Scientist: How does the starting minibinder sit on its target, a bacterial DUF3883 domain-containing protein?

Target: MSKRPEITKMLSLSIRRHINQRNDPRIYWAAEVTFDYGTSNAIRVDFMRFKPVNNTISGIEKGDFYCYEVKSSVEDFHSKNGHNFIGDFNYYVMTENVYRQVKNEIPYKVGVYVPGQKNCRGDWYELRSVKKAARKDRKRSVSEMLLMMFRSAAREIV

Starting binder: NLLRRDREILKRAFIDDLADIKDAVRNGRKPSEEAVKKLIQRYALLYRDTNDDDDDDDDDEIFIAILKLLMEDVLERAGMGEYVEEIKRIENR

Here is the predicted structure of the unmutated complex.
Amino acid sequence: MSKRPEITKMLSLSIRRHINQRNDPRIYWAAEVTFDYGTSNAIRVDFMRFKPVNNTISGIEKGDFYCYEVKSSVEDFHSKNGHNFIGDFNYYVMTENVYRQVKNEIPYKVGVYVPGQKNCRGDWYELRSVKKAARKDRKRSVSEMLLMMFRSAAREIV
Amino acid sequence: NLLRRDREILKRAFIDDLADIKDAVRNGRKPSEEAVKKLIQRYALLYRDTNDDDDDDDDDEIFIAILKLLMEDVLERAGMGEYVEEIKRIENR
Repeated sequence: MSKRPEITKMLSLSIRRHINQRNDPRIYWAAEVTFDYGTSNAIRVDFMRFKPVNNTISGIEKGDFYCYEVKSSVEDFHSKNGHNFIGDFNYYVMTENVYRQVKNEIPYKVGVYVPGQKNCRGDWYELRSVKKAARKDRKRSVSEMLLMMFRSAAREIV
Repeated sequence: NLLRRDREILKRAFIDDLADIKDAVRNGRKPSEEAVKKLIQRYALLYRDTNDDDDDDDDDEIFIAILKLLMEDVLERAGMGEYVEEIKRIENR
């Protein structure tokens, strides 16, 4: 186990702020988005963001999913969990120290965010891109991705 | 017309029911006609509430349109496309 709950909390707050910092009503997101729940093939995405081309049905059908996996330690990175990368663009979120240790192990298409400047009002950091993600052919339909994202977001309301 | 909190609860119930249907179909199970009819009834309530009162902005109308798109796609993939035509009838009257 990573034994890094404070680092996990800081990275998670930082990615939430990164996704939601502009309060754009066309950007939808959720934490802990689950697919194939209740099966041996179940997966969970730590953070998922959806960005439509525009706010029309056609623009939504053409939108992109961004998936983020928090890795709080090298041990966490080497675990089997959190490498599913089912979005159009996929990222690890980790400390710069962890990145320096694992950077040669990061899949070609997967990007990386690390903490940059600390926000003066909170216990979170502005994220800095140290590796760009390349577009990946998404296997799941827009409908499935959106539905599972919306289910996770609705659970937070209750 | 529904209060905002009640509308959000109905949206949540619709999303959960639709996700359960999608998961059933993905696992090789056919959803019951009763479950599908219940889903369509929830959609009808959301559609009517949104169209009867313009107190929410265009974002809520667009969100309901997205929920319809998701419902129709799940039903088509489930081989229950006849219910998609029922949805069109709800919106026309």

Colleague: Its first and third helices lie against the target helix bearing E144, L147, F150 and R151, with the third also reaching target Y28 and the stretch from N55 to E61. All structures and binding effects here are computed predictions, not measurements.

Scientist: Take L3F/I62L. Binder L3 has no steady target contact, while I62 rests against target N55.

Colleague: This candidate scores above the start and becomes the baseline. F3 makes no lasting contact either, but L62 reaches target T56 as well as N55. Leucine may fit that loop better, although neither replacement is tested alone.

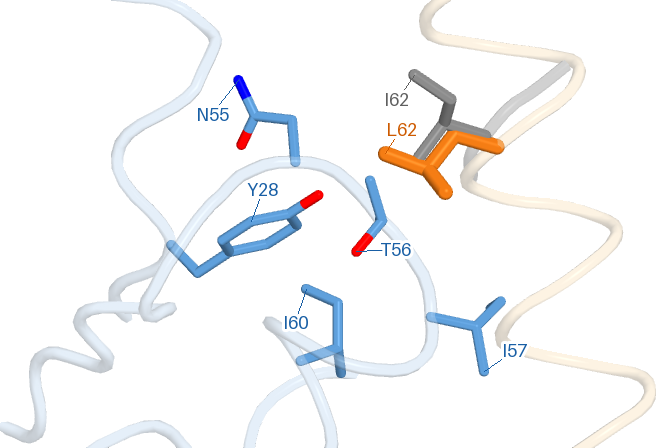
I62L near target N55 and T56, with the old side chain gray, the new one orange and target residues blue. The close-ups each come from a single predicted structure, whose polar contacts are dashed; the text follows the consensus of the predictions, so the two can differ.

Scientist: What about K22R/L69V? Binder K22 lies against target L147 and forms a salt bridge with E144, and L69 touches target E61.

Colleague: That is a large predicted loss. R22 keeps lysine's partners, while the shorter V69 trades target E61 for I57. The contacts don't explain so steep a drop or show which replacement causes it.

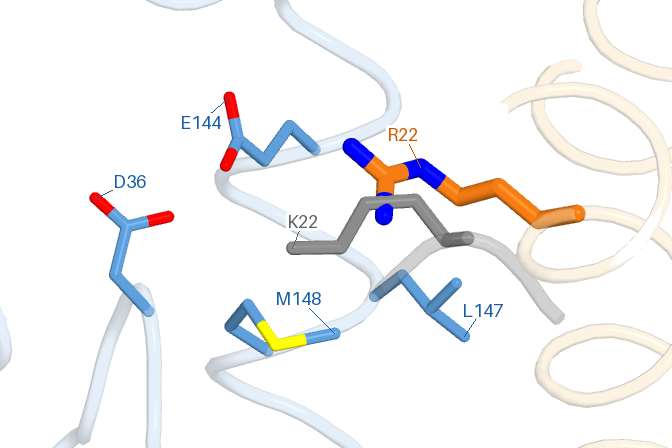
K22R beside target D36, E144, L147 and M148.

Scientist: In the baseline, binder D20 makes a salt bridge with target R151. How does D20E fare?

Colleague: It is expected to be a weaker binder. E20 has no steady target contact. The charge is the same, so the extra methylene probably carries the carboxylate out of position.

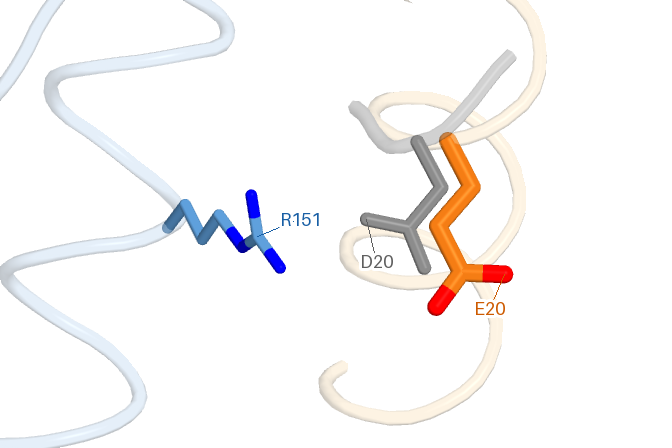
D20E with target R151.

Scientist: And K22Y, replacing the lysine that contacts target E144 and L147?

Colleague: It scores far above the baseline and takes its place. Y22 hydrogen-bonds to target E144, packs against E144 and L147, and adds M148. A broad ring over this largely nonpolar patch seems to be worth more than lysine's salt bridge.

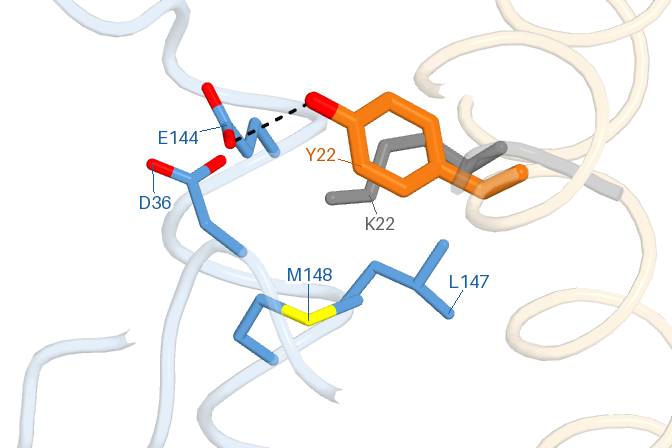
K22Y among target D36, E144, L147 and M148.

Scientist: Consider N27Q/I66Y. Binder N27 has no steady partner, and I66 nestles against target Y28, I60 and F150.

Colleague: The pair is predicted to destabilize the complex greatly. Q27 gains no stable contact. Y66 additionally reaches target F50 and L146, but binder A65 loses target I57 and binder L67 loses F150. The bulky ring may push its neighbors away, though it isn't tested alone.

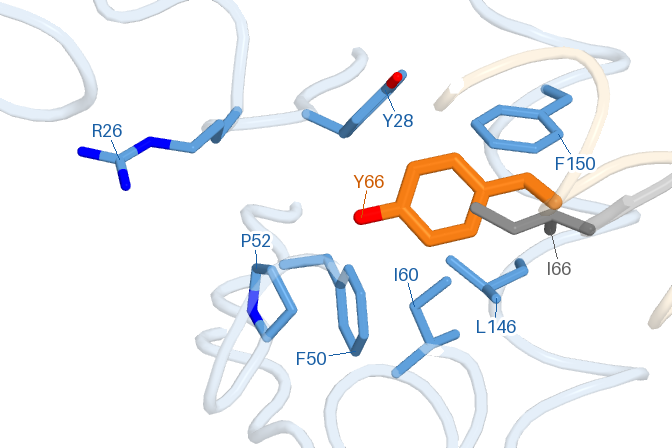
I66Y amid target Y28, F50, I60, L146 and F150.

Scientist: What happens with D20E/L62N? Binder D20 pairs with target R151, and L62 leans on target N55 and T56.

Colleague: By the score, it is inferior. E20 again loses the salt bridge, N62 retains only N55, and binder A65 slips off target I57. D20E is already unfavorable alone, so asparagine's share is unclear.

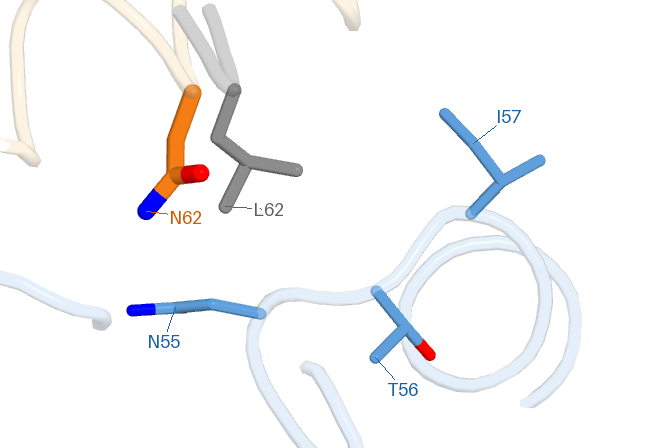
L62N beside target N55, T56 and I57.

Scientist: N27Y/L62Q changes that same leucine, along with the noncontacting binder N27. What follows?

Colleague: A predicted loss. Y27 merely grazes target Y37 and T39. Q62 hydrogen-bonds to target Y28 and N55 but gives up T56, and binder A65 loses target I57. The new polar contacts apparently don't repay the lost packing.

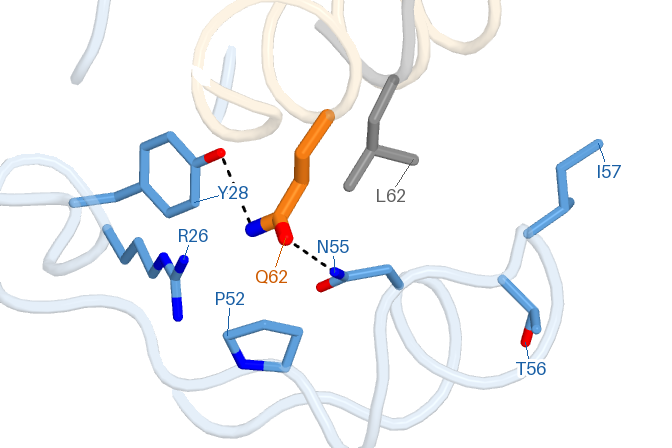
L62Q near target Y28, N55, T56 and I57.

Scientist: How about L67S/D73A? Binder L67 packs against target F150, and D73 hydrogen-bonds to target S143.

Colleague: This one is expected to be a much weaker binder. S67 has no steady contact, A73 only brushes S143, and binder Y22 loses its hold on target E144. Removing either the nonpolar cover on F150 or the polar anchor could be costly, but their effects can't be separated.

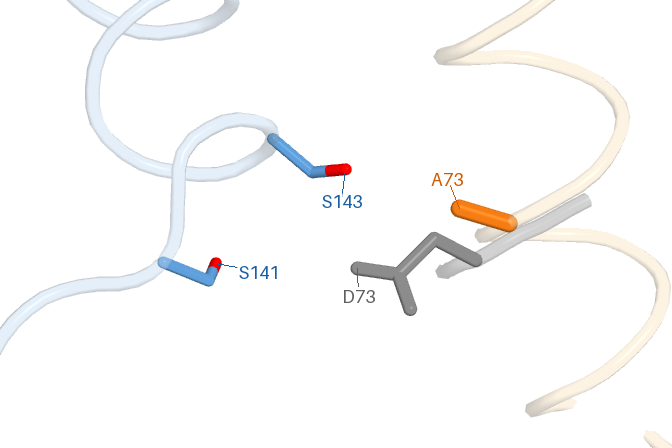
D73A with target S141 and S143.

Scientist: What does L62Q do alone, in place of the leucine against target N55 and T56?

Colleague: It scores below the baseline. Q62 touches only N55, and binder A65 again loses target I57. That happens with every polar replacement at 62, suggesting that leucine helps seat this part of the helix.

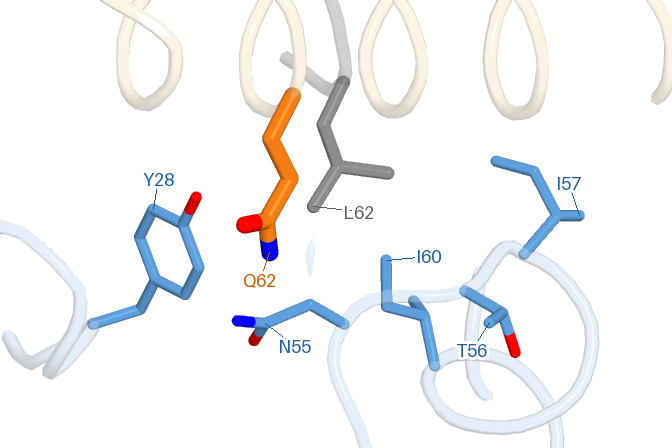
L62Q with target Y28, N55, T56, I57 and I60.

Scientist: And D23N/L69F? Binder D23 has a salt bridge to target R151, while L69 contacts target E61.

Colleague: The score hardly moves, so the baseline stays. N23 gives up the bridge and rests on target Y37, and F69 touches target I57 as well as E61. Binder D16 also gains a salt bridge to target R155. Gains and losses may simply cancel.

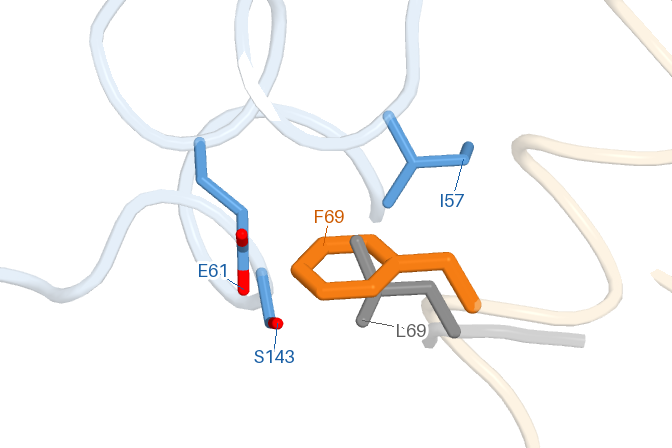
L69F beside target I57, E61 and S143.

Scientist: Binder L75 makes no steady contact with the target. What comes of L75F?

Colleague: There is essentially no predicted gain or loss, and it isn't kept. F75 also stays off the target, which probably explains the indifference.

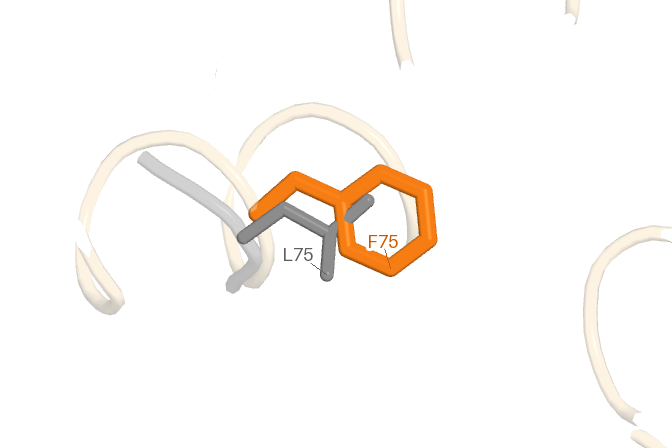
L75F, with no target residue close enough to be drawn.

Scientist: What about I66M, at the isoleucine contacting target Y28, I60 and F150?

Colleague: It is far inferior by the score. M66 keeps those partners and adds target F50, while binder L62 shifts from target T56 toward Y28 and I60. Both methionine and tyrosine reach farther than isoleucine, so this site probably favors a compact, branched shape over extra reach.

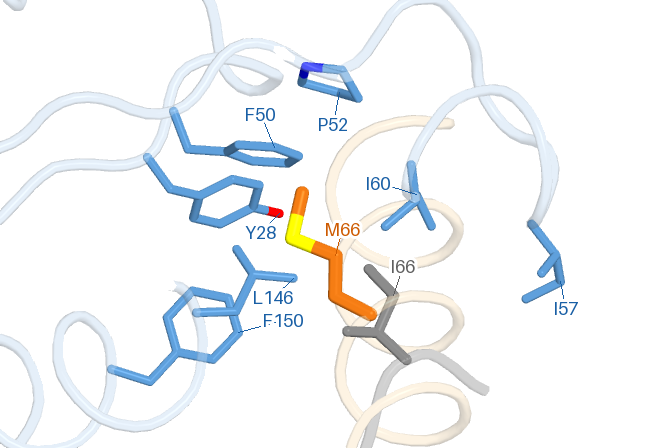
I66M amid target Y28, F50, I60 and F150.

Scientist: Take Y22F/A65Q. Binder Y22 hydrogen-bonds to target E144 and covers L147 and M148, and A65 touches target I57.

Colleague: It scores about level with the baseline, which stands. F22 keeps the packing without the hydrogen bond, and Q65 still touches I57. The ring thus seems more important than the hydroxyl, although Q65 or a new salt bridge from binder R26 to target E144 could be compensating.

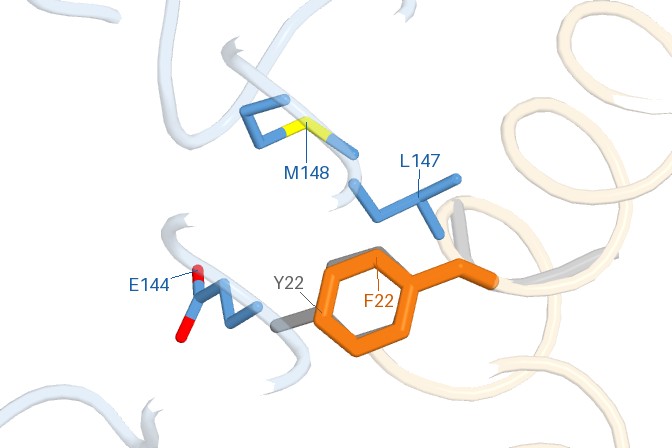
Y22F against target E144, L147 and M148.

Scientist: How does D23E affect the aspartate that pairs with target R151?

Colleague: It is expected to bind about equally well and isn't carried forward. E23 only skims target Y37 and R151. As with D23N, the bridge seems dispensable, perhaps because binder D20 also serves that arginine.

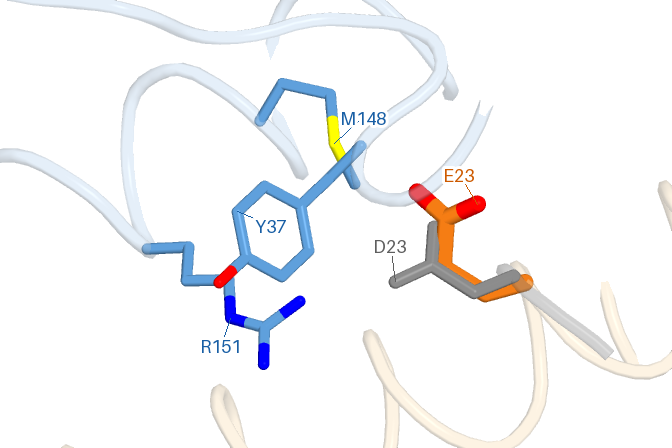
D23E near target Y37, M148 and R151.

Scientist: And A19R, where the binder's alanine sits against target L147 and R151?

Colleague: That brings a large predicted loss. The candidate has no reliable pose, so its contacts can't be read. Plausibly, a long, positive side chain finds little room here and is repelled by R151.

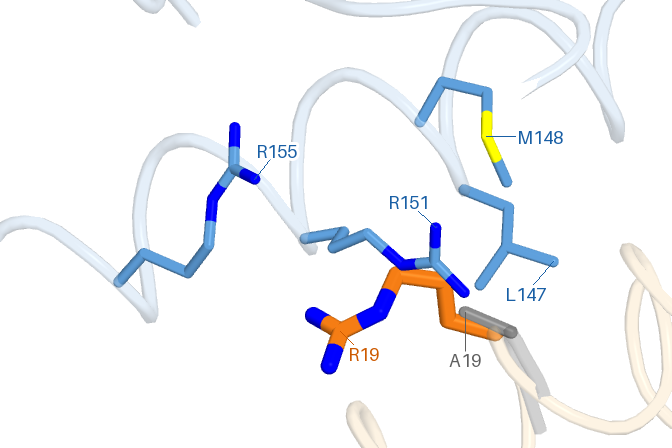
A19R laid onto the earlier design's pose, with target L147, M148, R151 and R155.

Scientist: Which design comes out best overall?

Colleague: The one carrying L3F/K22Y/I62L, which scores far above the start and has a confidently predicted interface.

Final binder: NLFRRDREILKRAFIDDLADIYDAVRNGRKPSEEAVKKLIQRYALLYRDTNDDDDDDDDDELFIAILKLLMEDVLERAGMGEYVEEIKRIENR

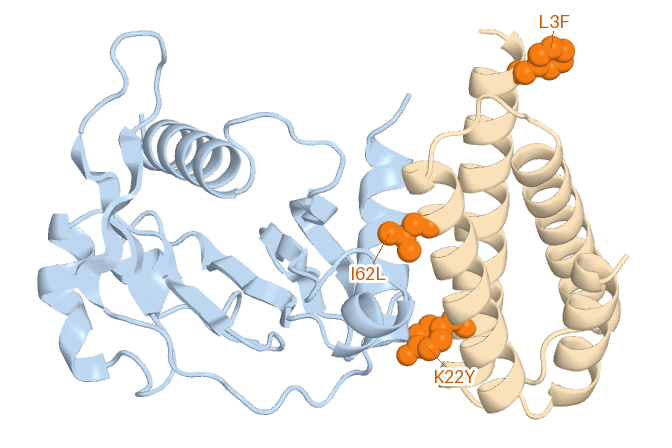
The whole final complex, with the target pale blue, the binder pale orange and side chains differing from the start as orange spheres.

Scientist: So what does this target want from a binder?

Colleague: The predictions favor nonpolar cover over target L147 and F150, supplied by binder I15, L18, F63, L67 and L70. They also favor an aromatic ring at binder 22 reaching target M148, leucine at 62 against the target's N55 loop, isoleucine at 66, and a small residue at 19. Among the binder's acids, D20 is best kept for target R151, while D23 appears more tolerant.

They argue against arginine at 19, glutamate at 20, polar amides at 62 and longer side chains at 66. Shrinking L67 and D73 together also scores poorly, as does K22R/L69V. Added contacts alone are a poor guide, since fit appears to matter more than reach.